The target is an acyl carrier protein from Actinomadura.

Target sequence: MDGGQAHKLVAQAIERLTPDVDLGTLDDQADLRDELALDSIDFLVFVDMIGKQVGHLIQEYDYPVLTTVGGCVDYLQEQGSGSYVHTWS

Starting antibody Fv, numbered sequentially along each chain: VH: QVQLQQSGAELVRAGSSVKMSCKASGYTGSLSIFNWVKQRPGQGLEWIGYIITYDGETSYNEKFKGKTTLTVDRSSSTAYMQLRSLTSEDAAVYFCARFSLTQAEDYTEYNISWGQGTTLTVSS VL: DIQMTQTTSSLSASLGDRVTISCRASQDVKNRLNWYQQKPDGTVKLLIYYGDMLQSGVPSRFSGSGSGTDYSLTISNLEHEDIATYFCQQYLGKPYTFGGGTKLEIK

Backbone model:
Amino acid sequence: MDGGQAHKLVAQAIERLTPDVDLGTLDDQADLRDELALDSIDFLVFVDMIGKQVGHLIQEYDYPVLTTVGGCVDYLQEQGSGSYVHTWS
Amino acid sequence: QVQLQQSGAELVRAGSSVKMSCKASGYTGSLSIFNWVKQRPGQGLEWIGYIITYDGETSYNEKFKGKTTLTVDRSSSTAYMQLRSLTSEDAAVYFCARFSLTQAEDYTEYNISWGQGTTLTVSS
Amino acid sequence: DIQMTQTTSSLSASLGDRVTISCRASQDVKNRLNWYQQKPDGTVKLLIYYGDMLQSGVPSRFSGSGSGTDYSLTISNLEHEDIATYFCQQYLGKPYTFGGGTKLEIK
């Protein structure tokens, strides 16, 4: 999908979790959990929402990428990063 | 499906401590959040706290902070709860509940699995 | 603490009925609300998460609704297997808290 479609899907998921937040004020590189005051359970629900939009498995090593708007958009454009340069352990 | 197996029923003297376990079998991700819940007849359900497998981060209900210690062994996918200075008020069924993301037929989904509960009886 | 109130502690209904179980929070919980089913044998499972999301494997005759402080679980076309106690739970604020439960009996 293109970047505009990806950004829209991310915005929709964020709006569902935090409908009062103006997405135009979010830094694409800022941690969503901090900026939106999401606890660990909220983050699980957020990843669930993204997964339902793409309809395929999200590998655990990609979860850290999904902590920023920019990371989510990049992930959706590439349909699951899978890159070894982004391993998290 | 991920299943949680809790340790067996305990009969313990007042004033002592007990440590109970909750083992996840099958897939366990680094973002598993193990919650503990107390159930007494007539008093409903009470949240005790949670522990996150990724980094051992805990959060406690203030009511239980002096009573409980939560730990996790990531290598065995087992969460533990220790209760100390036991009284009759601690006699209850204790549940663990694992909040996580699981794989289901090539997609990721949110899941909450509950253990079967551990019954604690406290003798005088 | 956020108090969760289920004012109906028990209810009886007939097979095939539609019932609604209510849950009220002492403050806006922003859809951070789960519904659980506890069977008579003590086993617990998730039905609904985030206010209205149906858990995979749960029959579609279960649905969640509501927002803010008022949430509901609806069970359509009641079956014998629905004999259970139903709890709401908020996770917006710590400590996480449960409603007192609603025991459903089929007459």

Every structure and every effect on binding described here comes from computation, and none from experiment.

The first variant, heavy I33->Q/Y54->H, is predicted to bind far worse than the starting antibody, which serves as the template. Heavy I33 in CDR-H1 lies against target S40, I41 and L44, whereas heavy Y54 in CDR-H2 has no consistent partner. The variant cannot be placed reliably on the target. A polar amide on a largely hydrophobic patch is a plausible cause, although the two mutations are not separated.

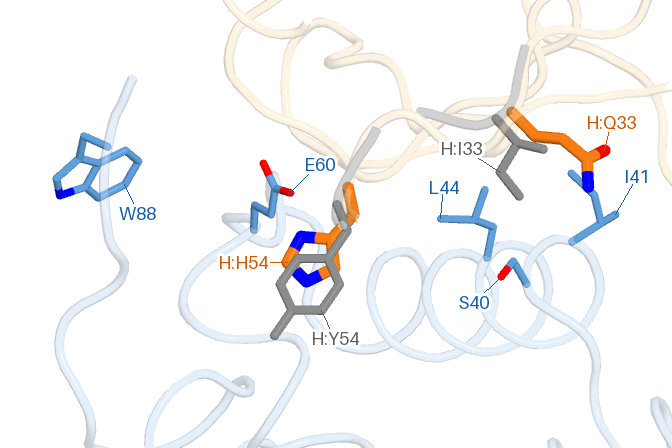
Heavy I33->Q/Y54->H near target S40, I41 and L44, with old side chains in gray, new ones in orange and target residues in blue. Throughout, dashed lines are the polar contacts of just the one model drawn; the description keeps to bonds found in a majority of the models.

Heavy G29->S/Y110->L is predicted to be neutral, and the template is unchanged. In CDR-H3, leucine gives up the tyrosine's contact with target V45 but still meets L44 and D48. The hydrogen bond to D48 survives because it comes from the antibody's backbone. Heavy S29 only grazes target E60 and Y63.

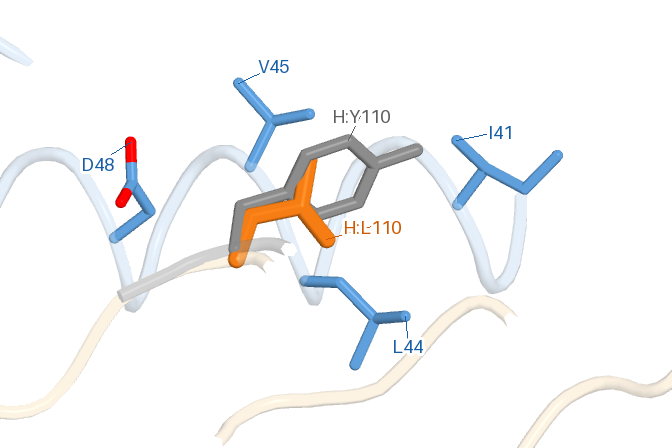
Heavy Y110->L beside target I41, L44, V45 and D48.

With heavy L31->Y/E109->T, the modelled interaction gets stronger. Heavy position 31 trades a leucine contact with target L44 for an aromatic contact with Y63. In CDR-H3, heavy E109 brushes target D48, an acid beside an acid, whereas threonine hydrogen-bonds to D48 and K52. Either the new ring contact or relief of repulsion could outweigh the light-chain contacts lost at target R16 and L17. This variant becomes the template.

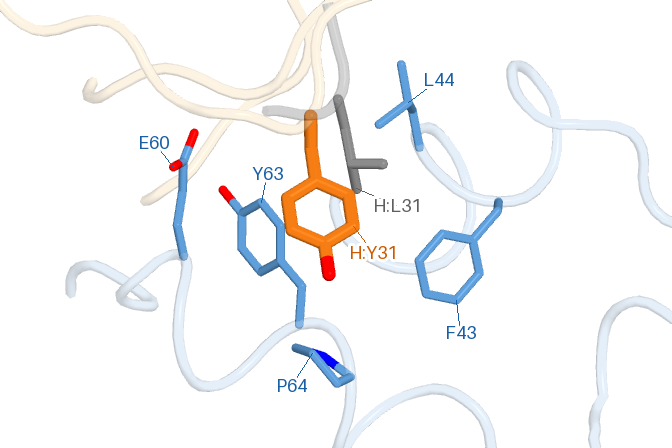
Heavy L31->Y among target L44, E60 and Y63.

The variant combining heavy D106->G with light Y91->G ranks higher still, and both mutations are carried forward. Heavy G106 keeps the backbone-to-backbone hydrogen bond with target L57 while shedding a negative charge, which may suit this acidic protein. In CDR-L3, light G91 loses the tyrosine's contact with target I41 and only skims D39. Heavy Y50 now reaches I41, and light Y50 regains a hydrogen bond to the target L17 backbone, though heavy T109 loses its bond to K52. Removing bulk may let neighboring residues settle better.

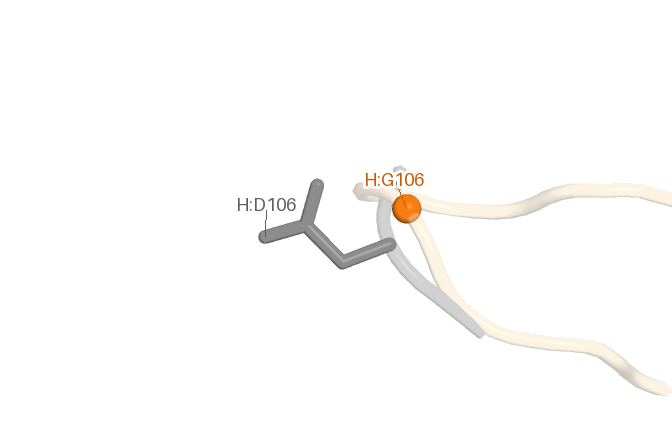
Heavy D106->G, with no target residue near enough to be drawn.

Heavy Y31->F with light Y49->H is predicted to be strongly deleterious and is not kept. In the template, heavy Y31 rests against target E60 and Y63, and light Y49, a framework residue, lies on D48 and hydrogen-bonds to D48 and K52. No dependable model of the variant complex emerges. Phenylalanine preserves the ring at heavy 31, whereas histidine shortens the reach of light 49, so the light mutation is the likelier, though unproven, cause.

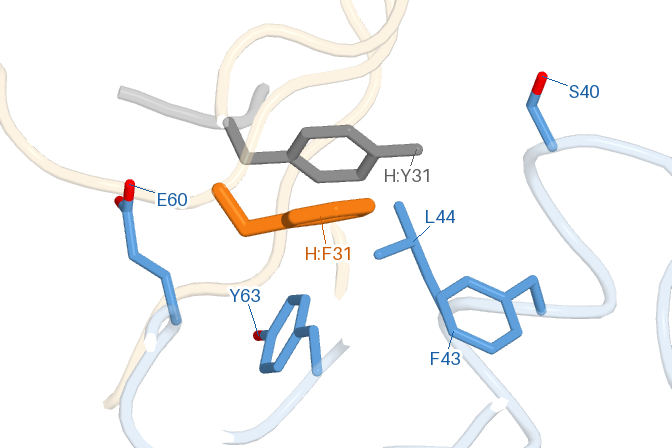
Heavy Y31->F near target L44, E60 and Y63.

Heavy T102->N/Y110->G together with light Y96->I is expected to be a much weaker binder, and its position on the target is uncertain. Heavy T102 has no regular contact to lose. Glycine, however, removes the heavy 110 side chain that covers target L44, V45 and D48, and isoleucine replaces a light-chain ring that touches I41 and hydrogen-bonds to D39. Disturbing two supports on the same helix may be too much, and the template stays.

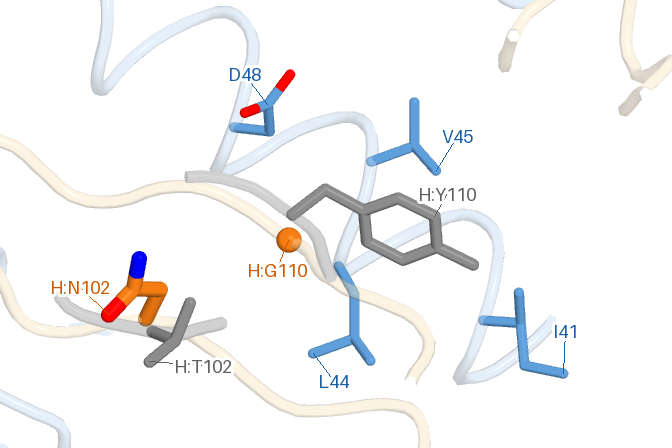
Heavy T102->N/Y110->G, laid onto the template's pose, near target I41, L44, V45 and D48.

Heavy G106->D/Y107->L ranks far lower than the template. Leucine still touches target G55, as the tyrosine does, but the restored aspartate loses the backbone hydrogen bond to L57 and only brushes G55, H56 and L57. Light Y50 also loses its bond to the target L17 backbone. Aspartate does make the L57 bond in the starting antibody, so the fault may lie in how this combination shapes CDR-H3.

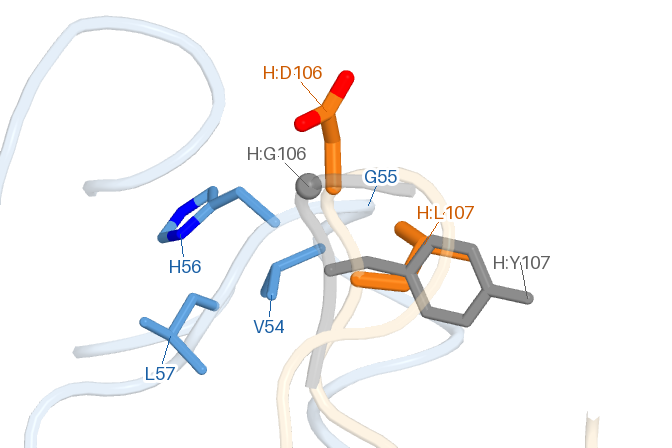
Heavy G106->D/Y107->L beside target G55, H56 and L57.

For light D28->H/Y49->E, the modelled interaction gets weaker. Histidine removes a negative charge near target D20 but makes no lasting contact. Glutamate abandons the tyrosine's hydrogen bonds to target D48 and K52 and ends up loosely beside I41 and V45. The binding arrangement shifts: heavy Y50 moves from target I41 to S40, heavy L101 leaves Y63, and heavy G106 loses L57. An acid is probably a poor substitute for a residue that sits on D48, and neither mutation is retained.

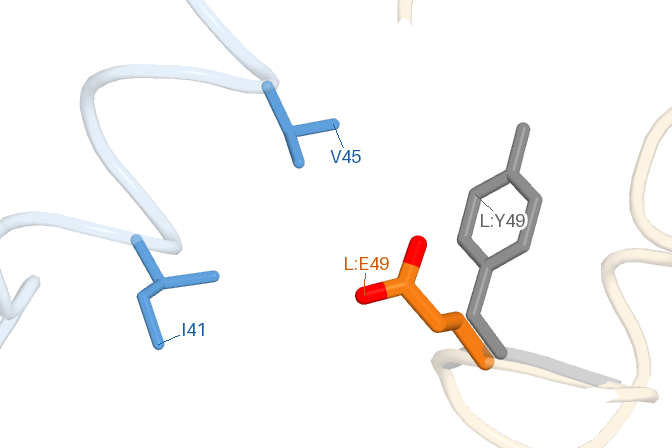
Light Y49->E near target I41 and V45, with the template laid onto the new pose.

The triple variant heavy S30->K/N35->Q/Y110->R is predicted to bind much worse. In the template, heavy S30 hydrogen-bonds to target E60 through side chain and backbone, heavy N35 lies at the edge of I41, and heavy Y110 covers L44, V45 and D48. The variant yields no trustworthy complex, so the cause cannot be assigned. Positive charge might seem apt near E60 and D48, but arginine would also face nonpolar L44 and V45.

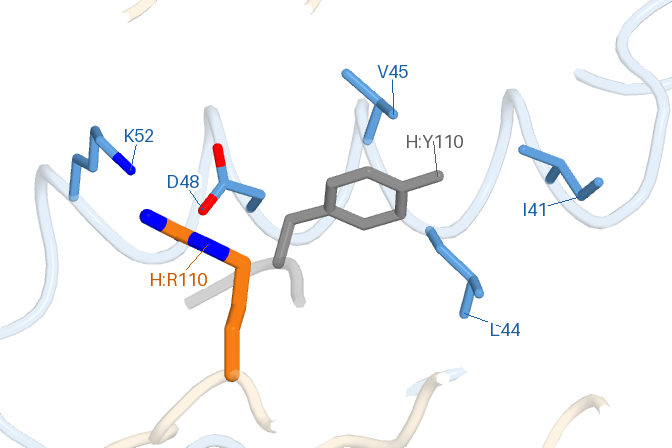
Heavy Y110->R, laid onto the template's pose, near target L44, V45, D48 and K52.

Heavy Q103->P/Y107->I with light Y96->F is expected to be a stronger binder and becomes the template. Proline keeps the contact with target L57 and may stiffen CDR-H3. Isoleucine touches target K52 as well as G55, plausibly using the lysine's hydrocarbon stem. Light F96 stays on target I41 but gives up the hydrogen bond to D39. Heavy T109 and light Y50 also lose bonds to target D48 and L17, respectively, suggesting that shape and nonpolar fit matter more here than these polar links.

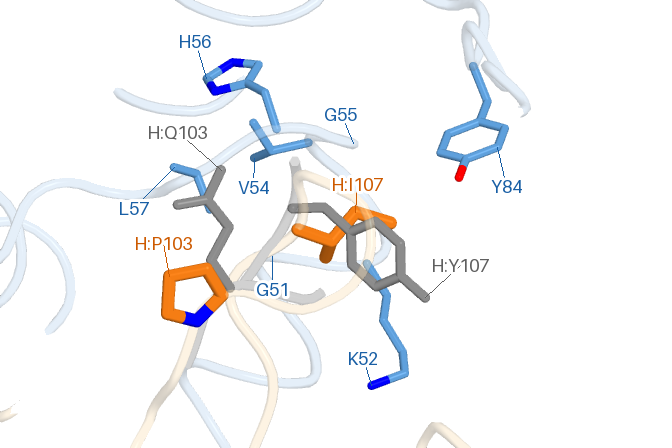
Heavy Q103->P/Y107->I beside target K52, G55, H56 and L57.

Heavy G29->S/S30->D/F99->I ranks about level with this template and does not replace it. Heavy S29 gains a hydrogen bond to target E60, while heavy D30 keeps only its backbone bond and brings a like charge close to E60. These effects may offset each other. In CDR-H3, heavy I99 preserves the phenylalanine's contact with target I41, which heavy Y110 now also touches.

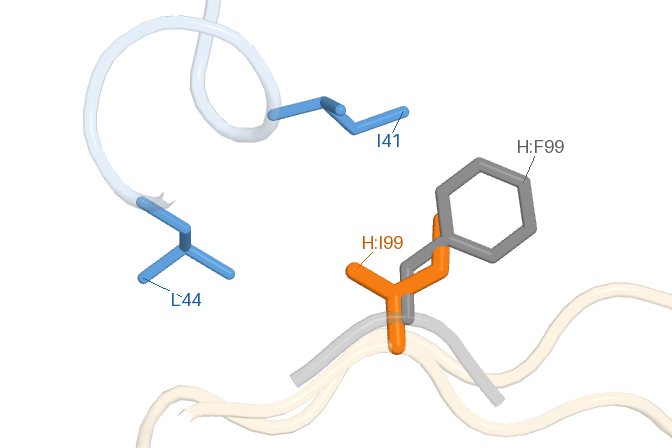
Heavy F99->I next to target I41 and L44.

Heavy G29->S/Y110->L, this time with light G91->R, is predicted to be deleterious. Heavy S29 bonds to target E60, and heavy L110 again lets go of V45. The arginine forms salt bridges with target D39 and D42 and lies against I41, while light F96 loses its own contact with I41. Since the heavy pair is neutral on the starting antibody, suspicion falls on the arginine, whose bulk may cost more than its salt bridges return.

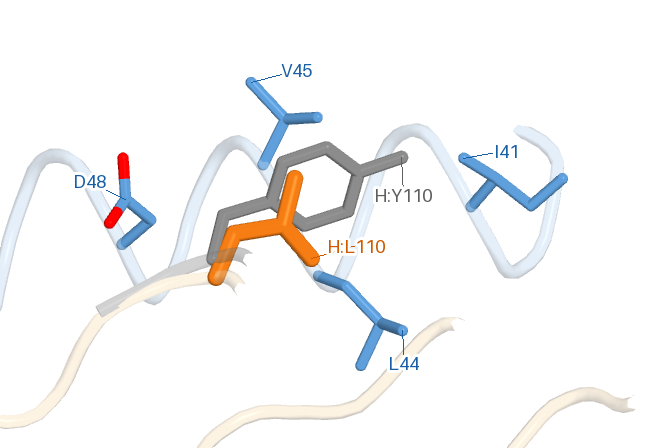
Heavy Y110->L facing target I41, L44, V45 and D48.

Heavy G29->S/F99->I leaves predicted binding essentially unchanged. Serine again hydrogen-bonds to target E60, and heavy I99 and Y110 both touch I41. The outcome matches that of the variant also carrying heavy S30->D, so the aspartate appears to cost little, and the added serine bond brings no evident gain.

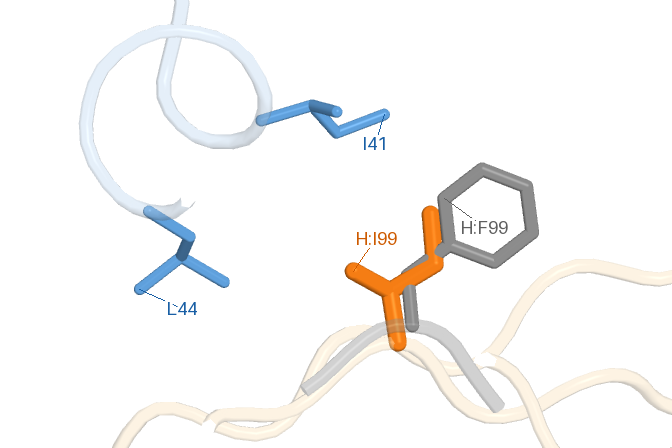
Heavy F99->I beside target I41 and L44.

Combining heavy F99->I/Y110->L with light N31->Y is predicted to be neutral. Heavy I99 holds target I41, and here heavy L110 keeps L44, V45 and D48. In CDR-L1, tyrosine exchanges a hydrogen bond to the target R16 backbone for a contact against that residue. Light Y50 gains a backbone hydrogen bond to R16 as light M53 loses touch with it. The trade appears even, and the template stands.

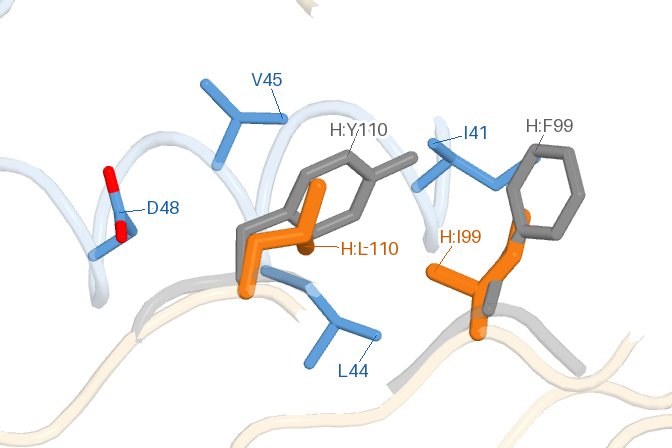
Heavy F99->I/Y110->L against target I41, L44, V45 and D48.

Heavy P103->Q/I107->T/Y110->F ranks lower than the template. Glutamine still meets target L57, and phenylalanine keeps the tyrosine's contacts and adds I41. Threonine, however, sits only loosely near target G51, K52, V54 and H56. The loop slips: heavy G106 bonds to the backbone of target H56 instead of L57, heavy T108 no longer rests on I58, and light Y49 loses K52. The disturbance seems centered on the tip of CDR-H3.

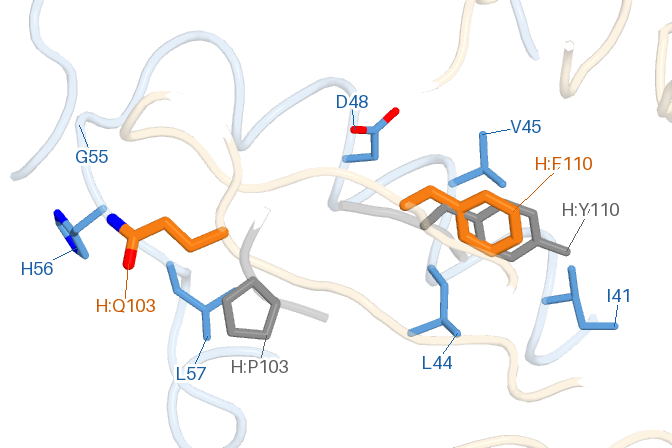
Heavy P103->Q/Y110->F near target L44, V45, D48 and L57.

Heavy Y110->L paired with light G91->R is predicted to bind worse. Leucine keeps target L44 and D48 but not V45, and arginine touches I41 and forms a salt bridge with D42. Light F96 stays on I41 this time, so its displacement cannot be the whole explanation for the earlier arginine result. The contacts do not reveal the penalty, but with heavy L110 tolerated in other variants, a large residue at light 91 again looks unfavorable.

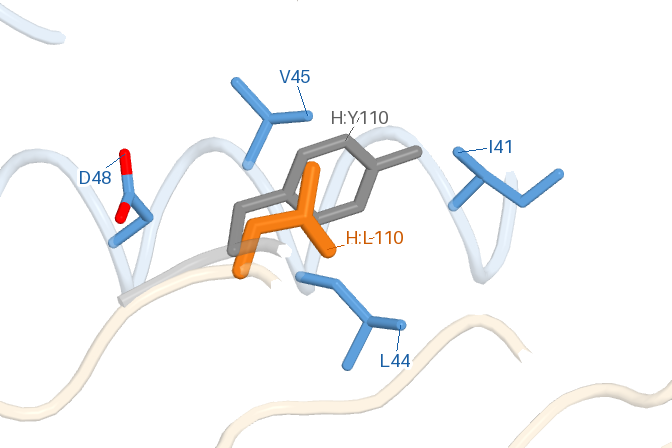
Heavy Y110->L along target I41, L44, V45 and D48.

Heavy I107->T/Y110->L is expected to be a weaker binder. Threonine stays against target K52 and G55 and adds a hydrogen bond to the G51 backbone, while leucine retains D48 but loses L44 and V45. As in the other T107 variant, heavy G106 loses its bond to target L57, heavy T108 its packing with I58, and light Y49 its bond to K52. The recurrence suggests that isoleucine seats the loop better than the smaller, polar threonine.

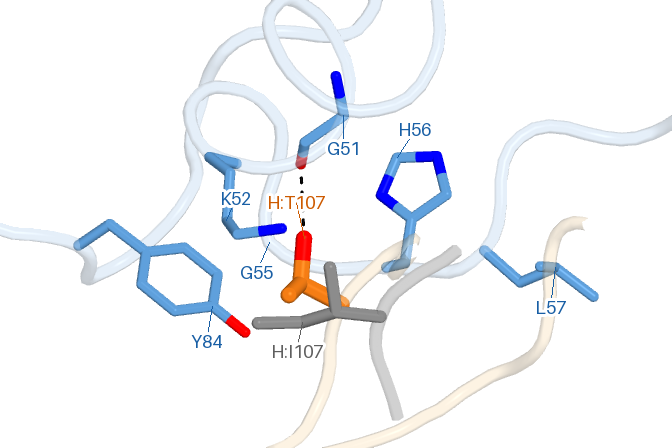
Heavy I107->T near target G51, K52, G55 and L57.

With heavy S30->D/F99->I, the modelled interaction is about as strong as the template's. Aspartate keeps the backbone hydrogen bond to target E60 but replaces the side-chain bond with a like-charge approach. Heavy Y31 adds a backbone bond to E60, which may compensate, and heavy I99 and Y110 share target I41. Neither mutation is adopted.

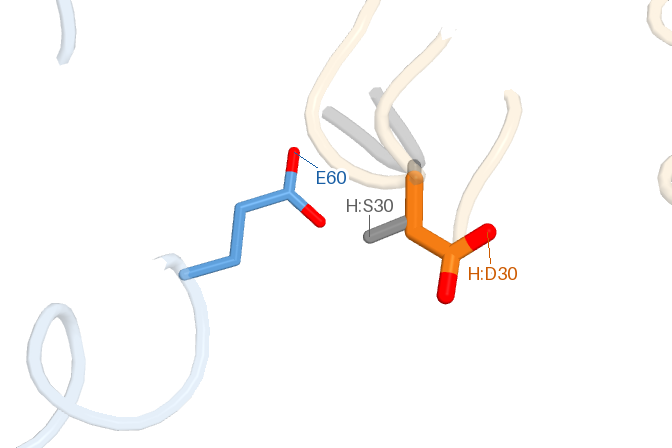
Heavy S30->D beside target E60.

The best design overall is therefore the standing template, with heavy L31->Y/Q103->P/D106->G/Y107->I/E109->T and light Y91->G/Y96->F. It is predicted to bind far better than the starting antibody, and its interface is modelled with confidence.

Final sequence: VH: QVQLQQSGAELVRAGSSVKMSCKASGYTGSYSIFNWVKQRPGQGLEWIGYIITYDGETSYNEKFKGKTTLTVDRSSSTAYMQLRSLTSEDAAVYFCARFSLTPAEGITTYNISWGQGTTLTVSS VL: DIQMTQTTSSLSASLGDRVTISCRASQDVKNRLNWYQQKPDGTVKLLIYYGDMLQSGVPSRFSGSGSGTDYSLTISNLEHEDIATYFCQQGLGKPFTFGGGTKLEIK

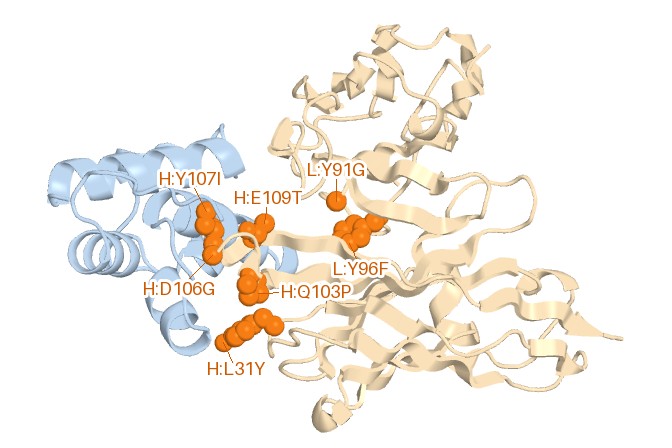
The final complex, with the target in pale blue, the antibody in pale orange and side chains that differ from the start as orange spheres.

The predictions favor nonpolar cover for the target's helical face at I41, L44, V45 and V47. Heavy I33 and L101 and light F96 supply it, along with heavy 99, which accepts phenylalanine or isoleucine, and heavy 110, which accepts tyrosine or leucine. Target D48 and K52 are best met by tyrosine at light 49, and E60 and Y63 by backbone hydrogen bonding from heavy 30 and tyrosine at heavy 31. Along target G55 to I58, the favored CDR-H3 has proline at 103, glycine at 106 and isoleucine at 107, preserving the backbone bond to L57. Light K30, R32 and D52 pair with target D20, D42 and R16 throughout the final interface model, though their individual value is untested.

Mutations arrive in groups, so the cautions are inferences. The predictions disfavor glutamine at heavy 33, glycine or arginine at heavy 110, acids facing target D48, replacement of light Y49, threonine at heavy 107 and bulk at light 91. An extra hydrogen bond or salt bridge does not by itself improve predicted binding, and it seems a poor trade when it disturbs nonpolar fit or backbone pairing.